Biochemist: Which surface does this 65-residue minibinder cover on its target, an Enterococcus protein containing a fluoroacetyl-CoA-specific thioesterase-like domain?

Target: MDKQILSYDVAENTTAKNVGSGDLSVLSTPALLAMMENCAKELLSQQLSEQETSVGFAVELKHLAPSPVGAVIEVQAVITEQNGKKATFEIEAYDNQRMIGQAHHTRVIVDNEQFMRKMKENHNM

Starting binder: SDEYEELAEILEEAIESYRKNKKMFKENPELKETGRAYLALMRLIQEKLGEEYEEVEEFIKEEEQ

Here is the predicted structure of the unmutated complex.
């Protein structure tokens, strides 16, 4: 499956006011990015084994419109290209039927144990 | 050789994207671990590519601080 749709609530702790990115009680850009990345991760996970995960390494986000506390954000992620371990996504976010965000995002599939072991070895040096 | 070229492209794209987004990653608690994961991946790839990308190690170290 090359498409995932998930819904996310805009809560007070994710507003621009509460995270310090703005003065308004609306969905912050950082929280929107987190929703979009989560949707892409979940989509790619459908083809991964238990020993694999994906790690994001590139993103370009446009936050197009505000959404108030209480809104439900629908995020749609589509895999547009997959070459080897690299997957590229186009991601859209909607408040009702109004597009509030677009992202181009790229993730790489990694082995969980290998990735964590390599990070541990580097830390102990 | 195809794997080397693929990893090099990933690393270069990751560096460019991180530079564009680093303020957002560092200044927002929700994205702090996302930014750290981006840097960790760059380090893993740089180590696989070896000497041609050794200068990237200093960039990664500076951004991890």
């Amino acid at each position: 499956m090359d498409k995932q749709i998930l819904s996310y609530d805009v809560a007070e702790n994710t507003t621009a006011k509460n995270v310090g990115s703005g003065d308004l009680s609306v969905l912050s850009t950082p929280a929107l990015l987190a929703m979009m990345e989560n949707c892409a991760k979940e989509l790619l996970s459908q083809q991964l084994s238990e020993q694999e995960t994906s790690v994001g390494f590139a993103v370009e986000l446009k936050h197009l419109a505000p959404s108030p506390v209480g809104a439900v954000i629908e995020v749609q992620a589509v895999i547009t290209e997959q070459n080897g371990k690299k997957a590229t996504f186009e991601i859209e976010a909607y408040d009702n039927q109004r597009m509030i965000g677009q992202a181009h995002h790229t993730r790489v599939i990694v082995d969980n144990e290998q990735f964590m072991r390599k990070m541990k070895e580097n830390h102990n040096m | 050789s195809d794997e080397y070229e693929e990893l090099a492209e990933i690393l270069e794209e990751a560096i460019e994207s991180y530079r564009k987004n680093k303020k957002m990653f560092k200044e927002n608690p929700e994205l702090k671990e996302t930014g750290r994961a981006y840097l960790a991946l760059m380090r893993l790839i740089q180590e696989k590519l070896g000497e041609e990308y050794e200068e990237v190690e200093e960039f990664i170290k500076e951004e991890e601080q």

Structural biologist: It covers the target's strands around Phe57, a helix around Pro30, and another running through Gln114 to Asn122. All structures and outcomes here are computed, not measured.

Biochemist: Start with binder edit Lys48Met: keep or toss, binding-wise?

Structural biologist: Either; predicted binding is about the same, so the starting design remains the incumbent. In helix 2, lysine grazes target Gln114, whereas methionine rests against target Lys118. Meanwhile, binder Glu47 loses its salt bridge to Lys118, perhaps offsetting the new packing.

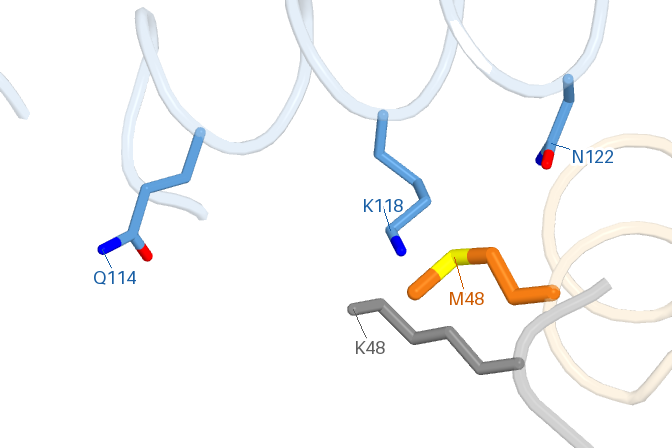
Lys48Met with target Gln114, Lys118 and Asn122, showing the old side chain in gray, the new in orange and target residues in blue. Here and below, any dashes link polar atoms that lie close in one sampled model; the discussion ignores those that don't recur across predictions.

Biochemist: Is Arg43Leu likely to strengthen binding?

Structural biologist: Yes, that is the prediction, and this candidate becomes the incumbent. Arginine lies against target Asn122, which leucine only brushes. The benefit may come from elsewhere in helix 2: binder Ala40 and Leu44 gain packing against target Lys118 and Val110, respectively.

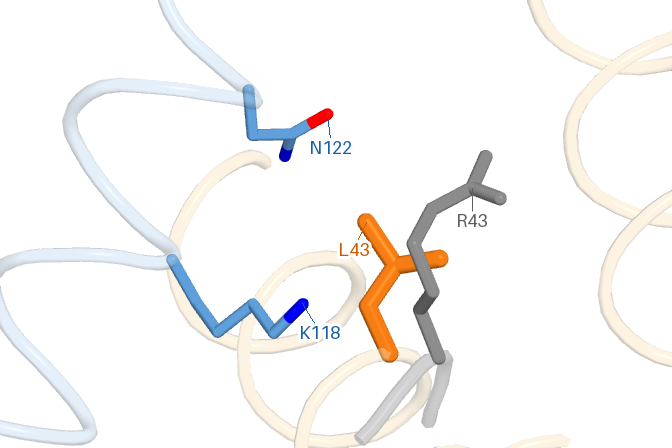
Arg43Leu with target Lys118 and Asn122.

Biochemist: Could Ala14Gly cost the binder some of its grip?

Structural biologist: Yes, the modelled grip loosens. Alanine's methyl group in helix 1 sits against target Phe57, which glycine hardly reaches. Lost packing and glycine's poor helix propensity are both plausible causes.

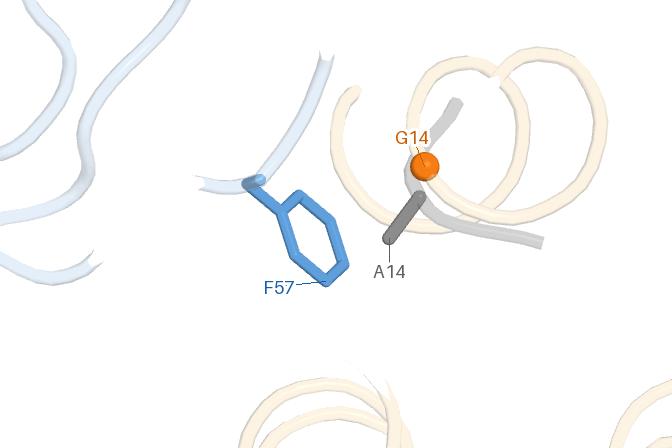
Ala14Gly with target Phe57.

Biochemist: Glu30Lys: keep or toss?

Structural biologist: Toss; predicted binding worsens sharply. This loop glutamate hydrogen-bonds to target Ser28 and leans on target Pro30. With lysine, the binder cannot be placed reliably, suggesting that the site suits the acidic side chain.

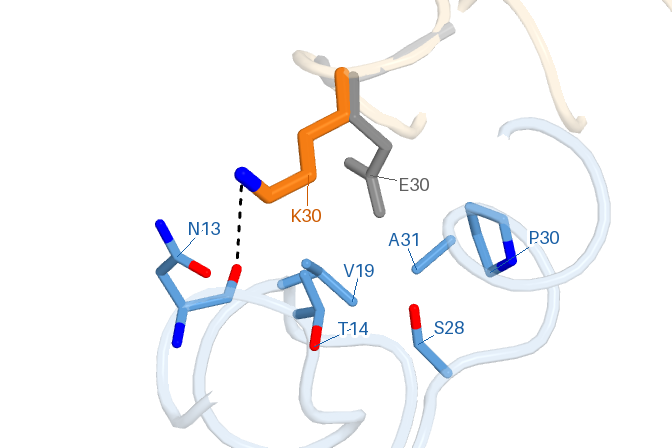
Glu30Lys with target Ser28, Pro30 and Ala31.

Biochemist: Is Leu41Asp likely to strengthen binding?

Structural biologist: No, it is predicted to weaken it greatly. Leucine in helix 2 nestles among target Val55, Phe57 and Val108. Aspartate leaves the binding arrangement uncertain, probably because burying a charge in that hydrophobic patch is costly.

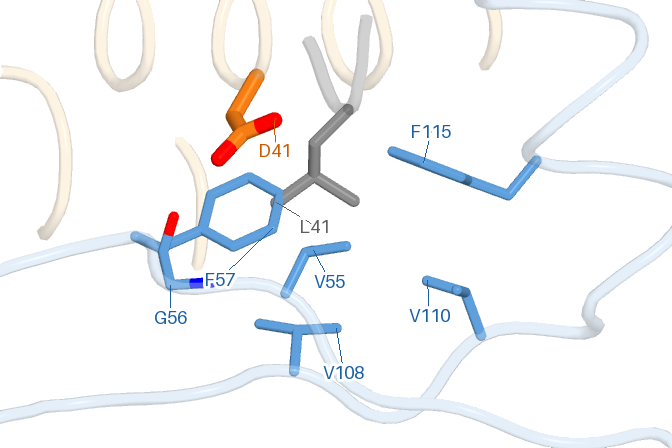
Leu41Asp with target Val55, Phe57 and Val108.

Biochemist: Could Lys32Arg cost some grip?

Structural biologist: No, the predicted grip tightens, and the edit joins the incumbent. Neither side chain at this helix 2 position steadily touches the target. Binder Tyr38 switches its hydrogen bond from the target's Ala58 backbone to its Glu37, but the contacts don't clearly explain the gain.

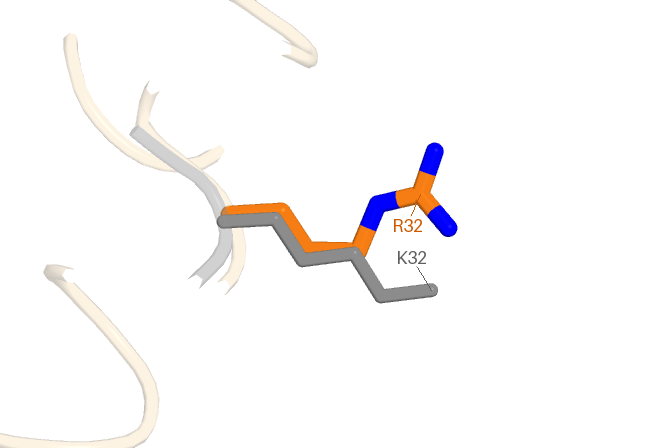
Lys32Arg, with no target residue close enough to draw.

Biochemist: Keep or toss Ala37Asn?

Structural biologist: Toss; computed binding worsens. Alanine in helix 2 skims target Val55, Phe115 and Met119. Asparagine presses against Phe115, and binder Tyr38 reverses its hydrogen-bond switch. That reversal could matter more than the added packing.

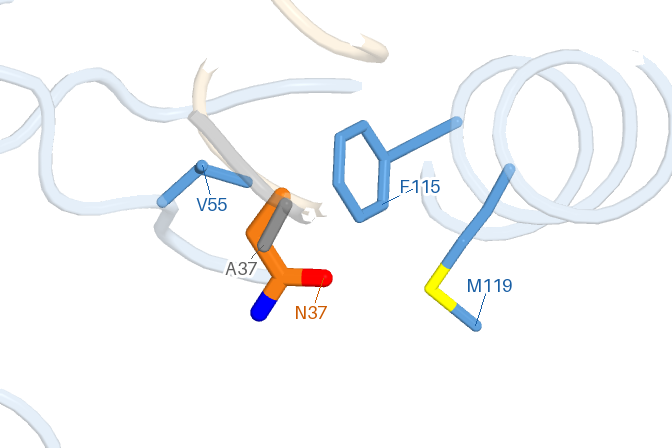
Ala37Asn with target Val55, Phe115 and Met119.

Biochemist: Is Ala8Lys likely to strengthen binding?

Structural biologist: No, it is predicted to be neutral, so alanine stays. Neither residue at this helix 1 position has a lasting target contact, which may explain the tolerance.

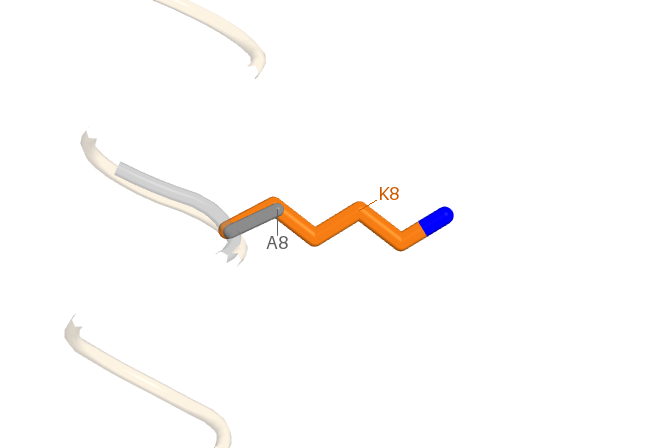
Ala8Lys, with no target residue close enough to draw.

Biochemist: Could Glu13Ile loosen the binder's hold?

Structural biologist: Yes, the modelled hold loosens greatly. Glutamate in helix 1 lies across target Phe57 and Ala58 and forms a salt bridge with target Lys86. Isoleucine retains only the Phe57 contact, so hydrophobic packing alone seems insufficient.

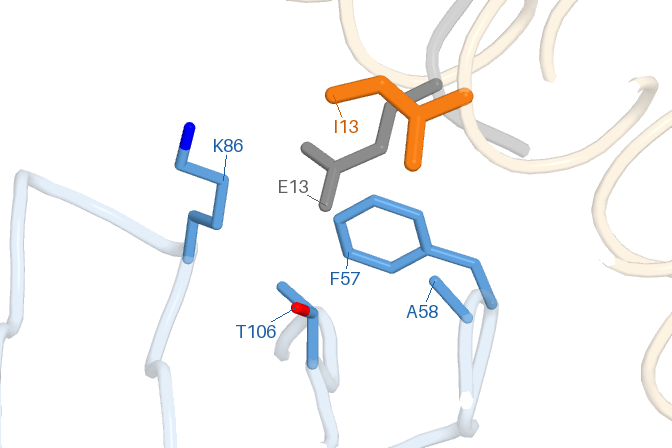
Glu13Ile with target Phe57, Ala58 and Lys86.

Biochemist: Lys48Arg: keep or toss?

Structural biologist: Toss; predicted binding worsens. The incumbent's lysine hydrogen-bonds to target Gln114. Arginine does too, but brings its positive charge near target Lys85, a likely repulsion that uncharged methionine would avoid.

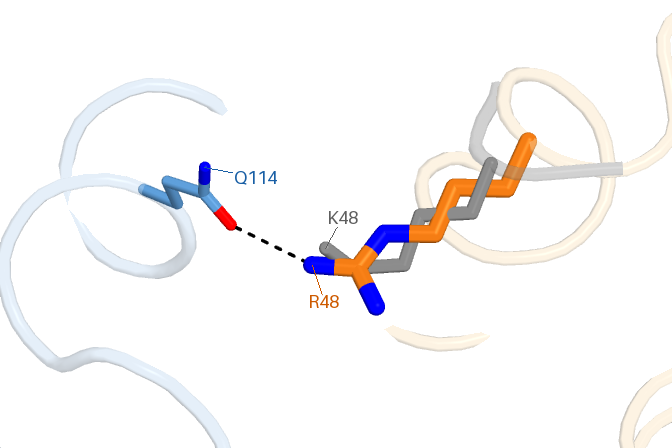
Lys48Arg with target Gln114.

Biochemist: Is Lys20Glu likely to improve binding?

Structural biologist: No, expected binding is far weaker. Lysine in helix 1 has no consistent target partner, yet the glutamate candidate finds no dependable placement. The charge reversal might matter, but the contacts offer no explanation.

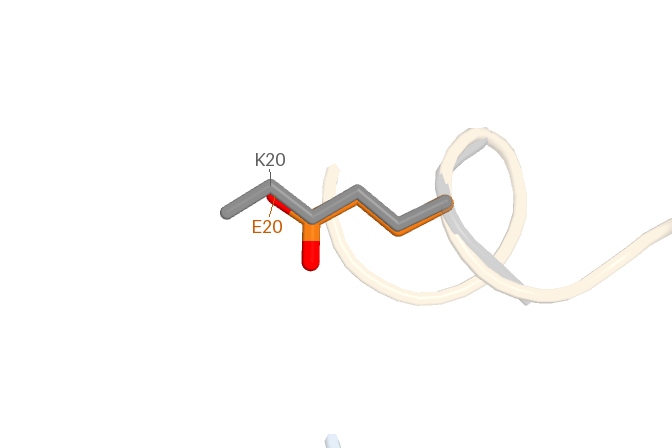
Lys20Glu overlaid on the incumbent's pose, with no target residue close enough to draw.

Biochemist: Could Arg36His cost some grip?

Structural biologist: Yes, the computed grip loosens greatly. Arginine in helix 2 makes a backbone hydrogen bond with target Asn122 and also hydrogen-bonds to target His123. Histidine merely brushes target Met119, perhaps because it lacks the reach.

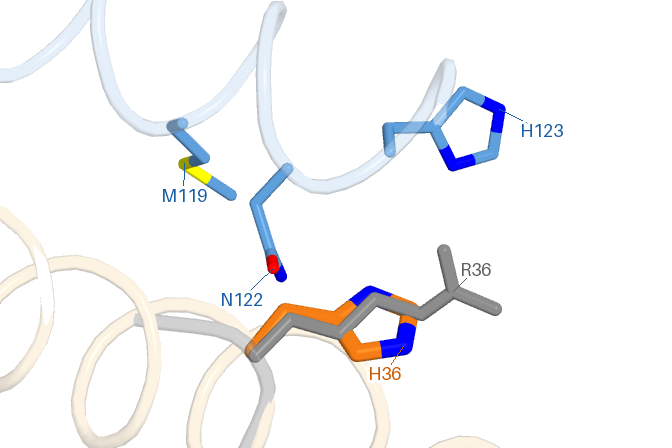
Arg36His with target Met119, Asn122 and His123.

Biochemist: Keep or toss Leu41Arg?

Structural biologist: Toss; predicted binding is far worse. Arginine still meets target Val55 and Phe57 but loses Val108, and the binder shifts position. Taken with aspartate, this suggests the patch disfavors either charge.

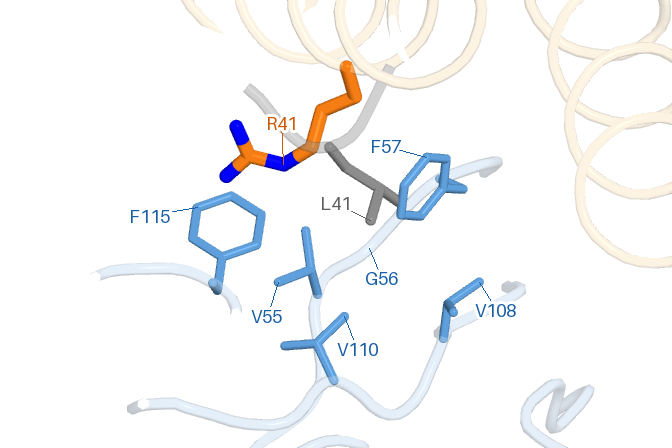
Leu41Arg with target Val55, Phe57 and Val108.

Biochemist: Is Glu47Gln likely to strengthen binding?

Structural biologist: No, it is predicted to weaken it. Glutamate in helix 2 forms salt bridges with target Arg117 and Lys118, while glutamine offers just a hydrogen bond to Lys118. Their sizes are similar, so the charge probably matters.

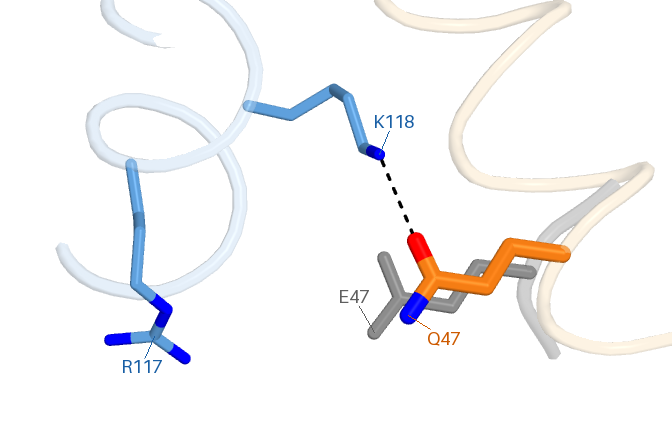
Glu47Gln with target Arg117 and Lys118.

Biochemist: Could Leu44Phe weaken the grip?

Structural biologist: Yes, the modelled grip loosens. Leucine in helix 2 fits against target Val110, Gln114, Phe115 and Lys118. Phenylalanine loses Val110, and binder Glu47 loses its bridge to target Arg117. The rigid ring may be a poorer fit.

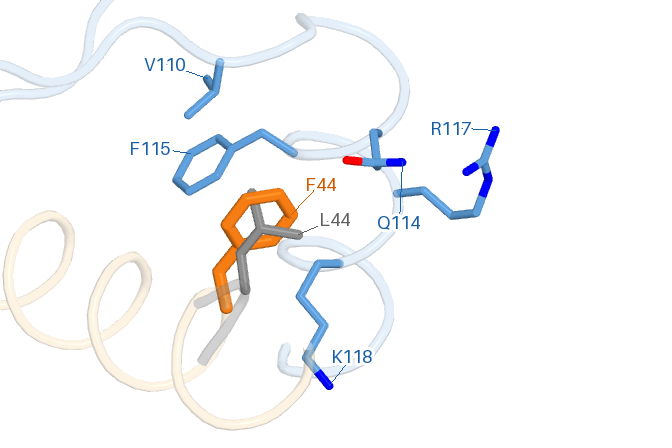
Leu44Phe with target Val110, Gln114, Phe115 and Lys118.

Biochemist: Asn28Ser: keep or toss?

Structural biologist: Keep; predicted binding improves, making this candidate the incumbent. Both loop residues rest on target Pro30. With serine, binder Met24 also reaches Pro30 and binder Glu30 meets target Ala31, so the smaller side chain may let its neighbors settle closer.

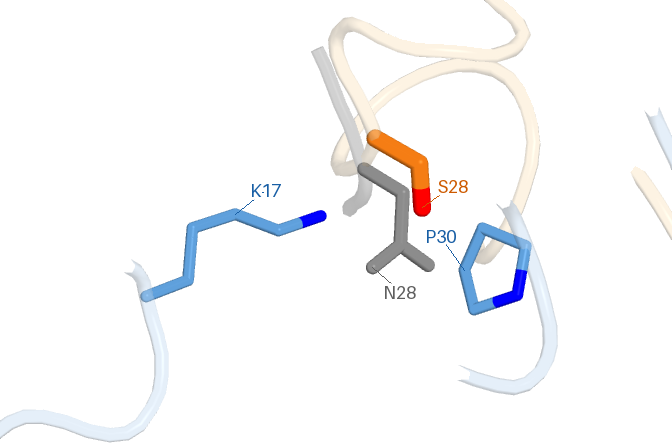
Asn28Ser with target Lys17 and Pro30.

Biochemist: On this incumbent, is Ala37Asn likely to strengthen binding?

Structural biologist: No, the prediction is about neutral, and alanine stays. Asparagine again turns a glancing contact with target Phe115 into packing, this time without changing binder Tyr38's hydrogen bond. Its effect apparently depends on the surrounding design.

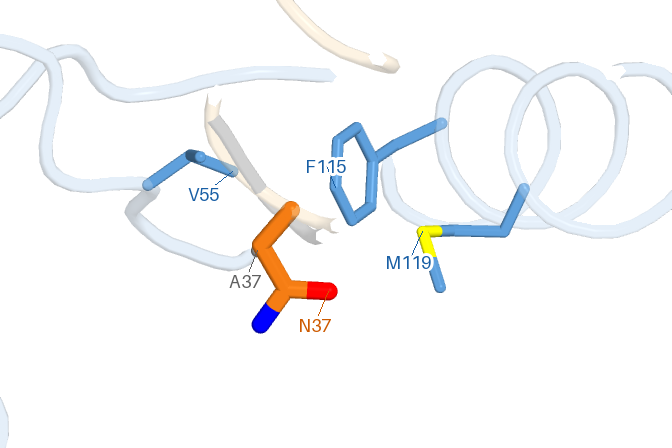
Ala37Asn with target Val55, Phe115 and Met119.

Biochemist: Could Asp2Glu cost some grip?

Structural biologist: No, the predicted grip stays about as before, and the incumbent stands. The edit preserves the charge at the start of helix 1, where neither residue steadily engages the target.

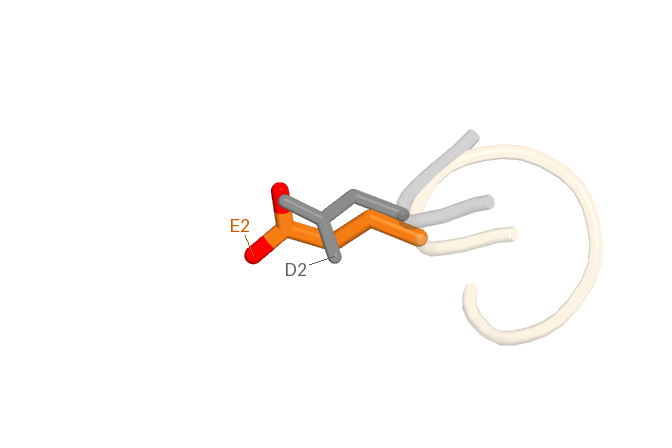
Asp2Glu, with no target residue close enough to draw.

Biochemist: Glu30Phe: keep or toss?

Structural biologist: Toss; computed binding worsens sharply. Phenylalanine spreads over target Asn13, Thr14, Val19 and Ala31 but gives up the target's Ser28 hydrogen bond and Pro30 contact. As with lysine, glutamate's polar fit seems hard to replace.

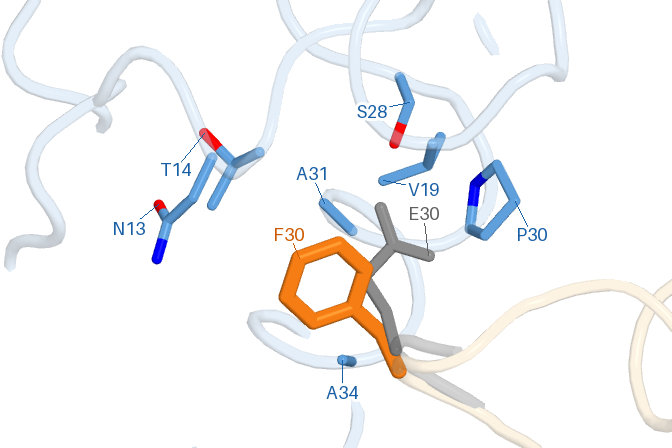
Glu30Phe with target Asn13, Thr14, Val19, Ser28, Pro30 and Ala31.

Biochemist: Which design is best overall?

Structural biologist: The one carrying Asn28Ser/Lys32Arg/Arg43Leu. Its predicted binding is far better than the starting design's, and its interface is modelled with confidence.

Final binder: SDEYEELAEILEEAIESYRKNKKMFKESPELRETGRAYLALMLLIQEKLGEEYEEVEEFIKEEEQ

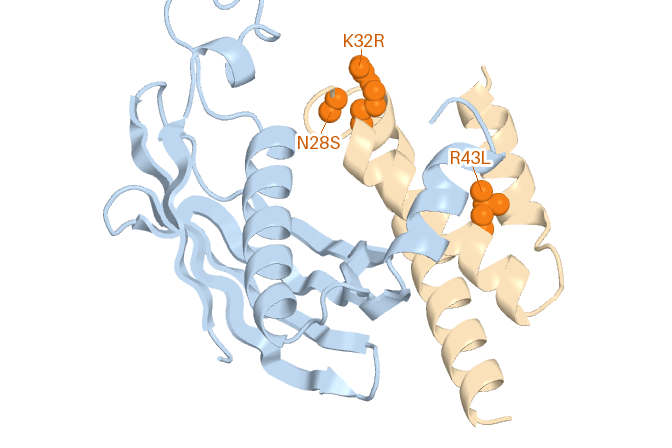
The final complex, with the target pale blue, the binder pale orange and side chains that differ from the start as orange spheres.

Biochemist: So what does this target want from a binder?

Structural biologist: The predictions favor a hydrophobic center: binder Ala14 against target Phe57, binder Leu41 among target Val55, Phe57 and Val108, and binder Leu44 reaching target Val110. Around it, they favor binder glutamates at 13, 30 and 47, facing target Lys86, Ser28 and the Arg117 and Lys118 pair, respectively, plus binder Arg36 by the target's C-terminal helix. Binder Ser28, Arg32 and Leu43 seem to help indirectly.

They disfavor either charge at binder position 41, glycine at 14, phenylalanine at 44, histidine at 36, arginine at 48, and loss of those glutamates. They also favor lysine over glutamate at 20, so even a position without a steady target contact can matter.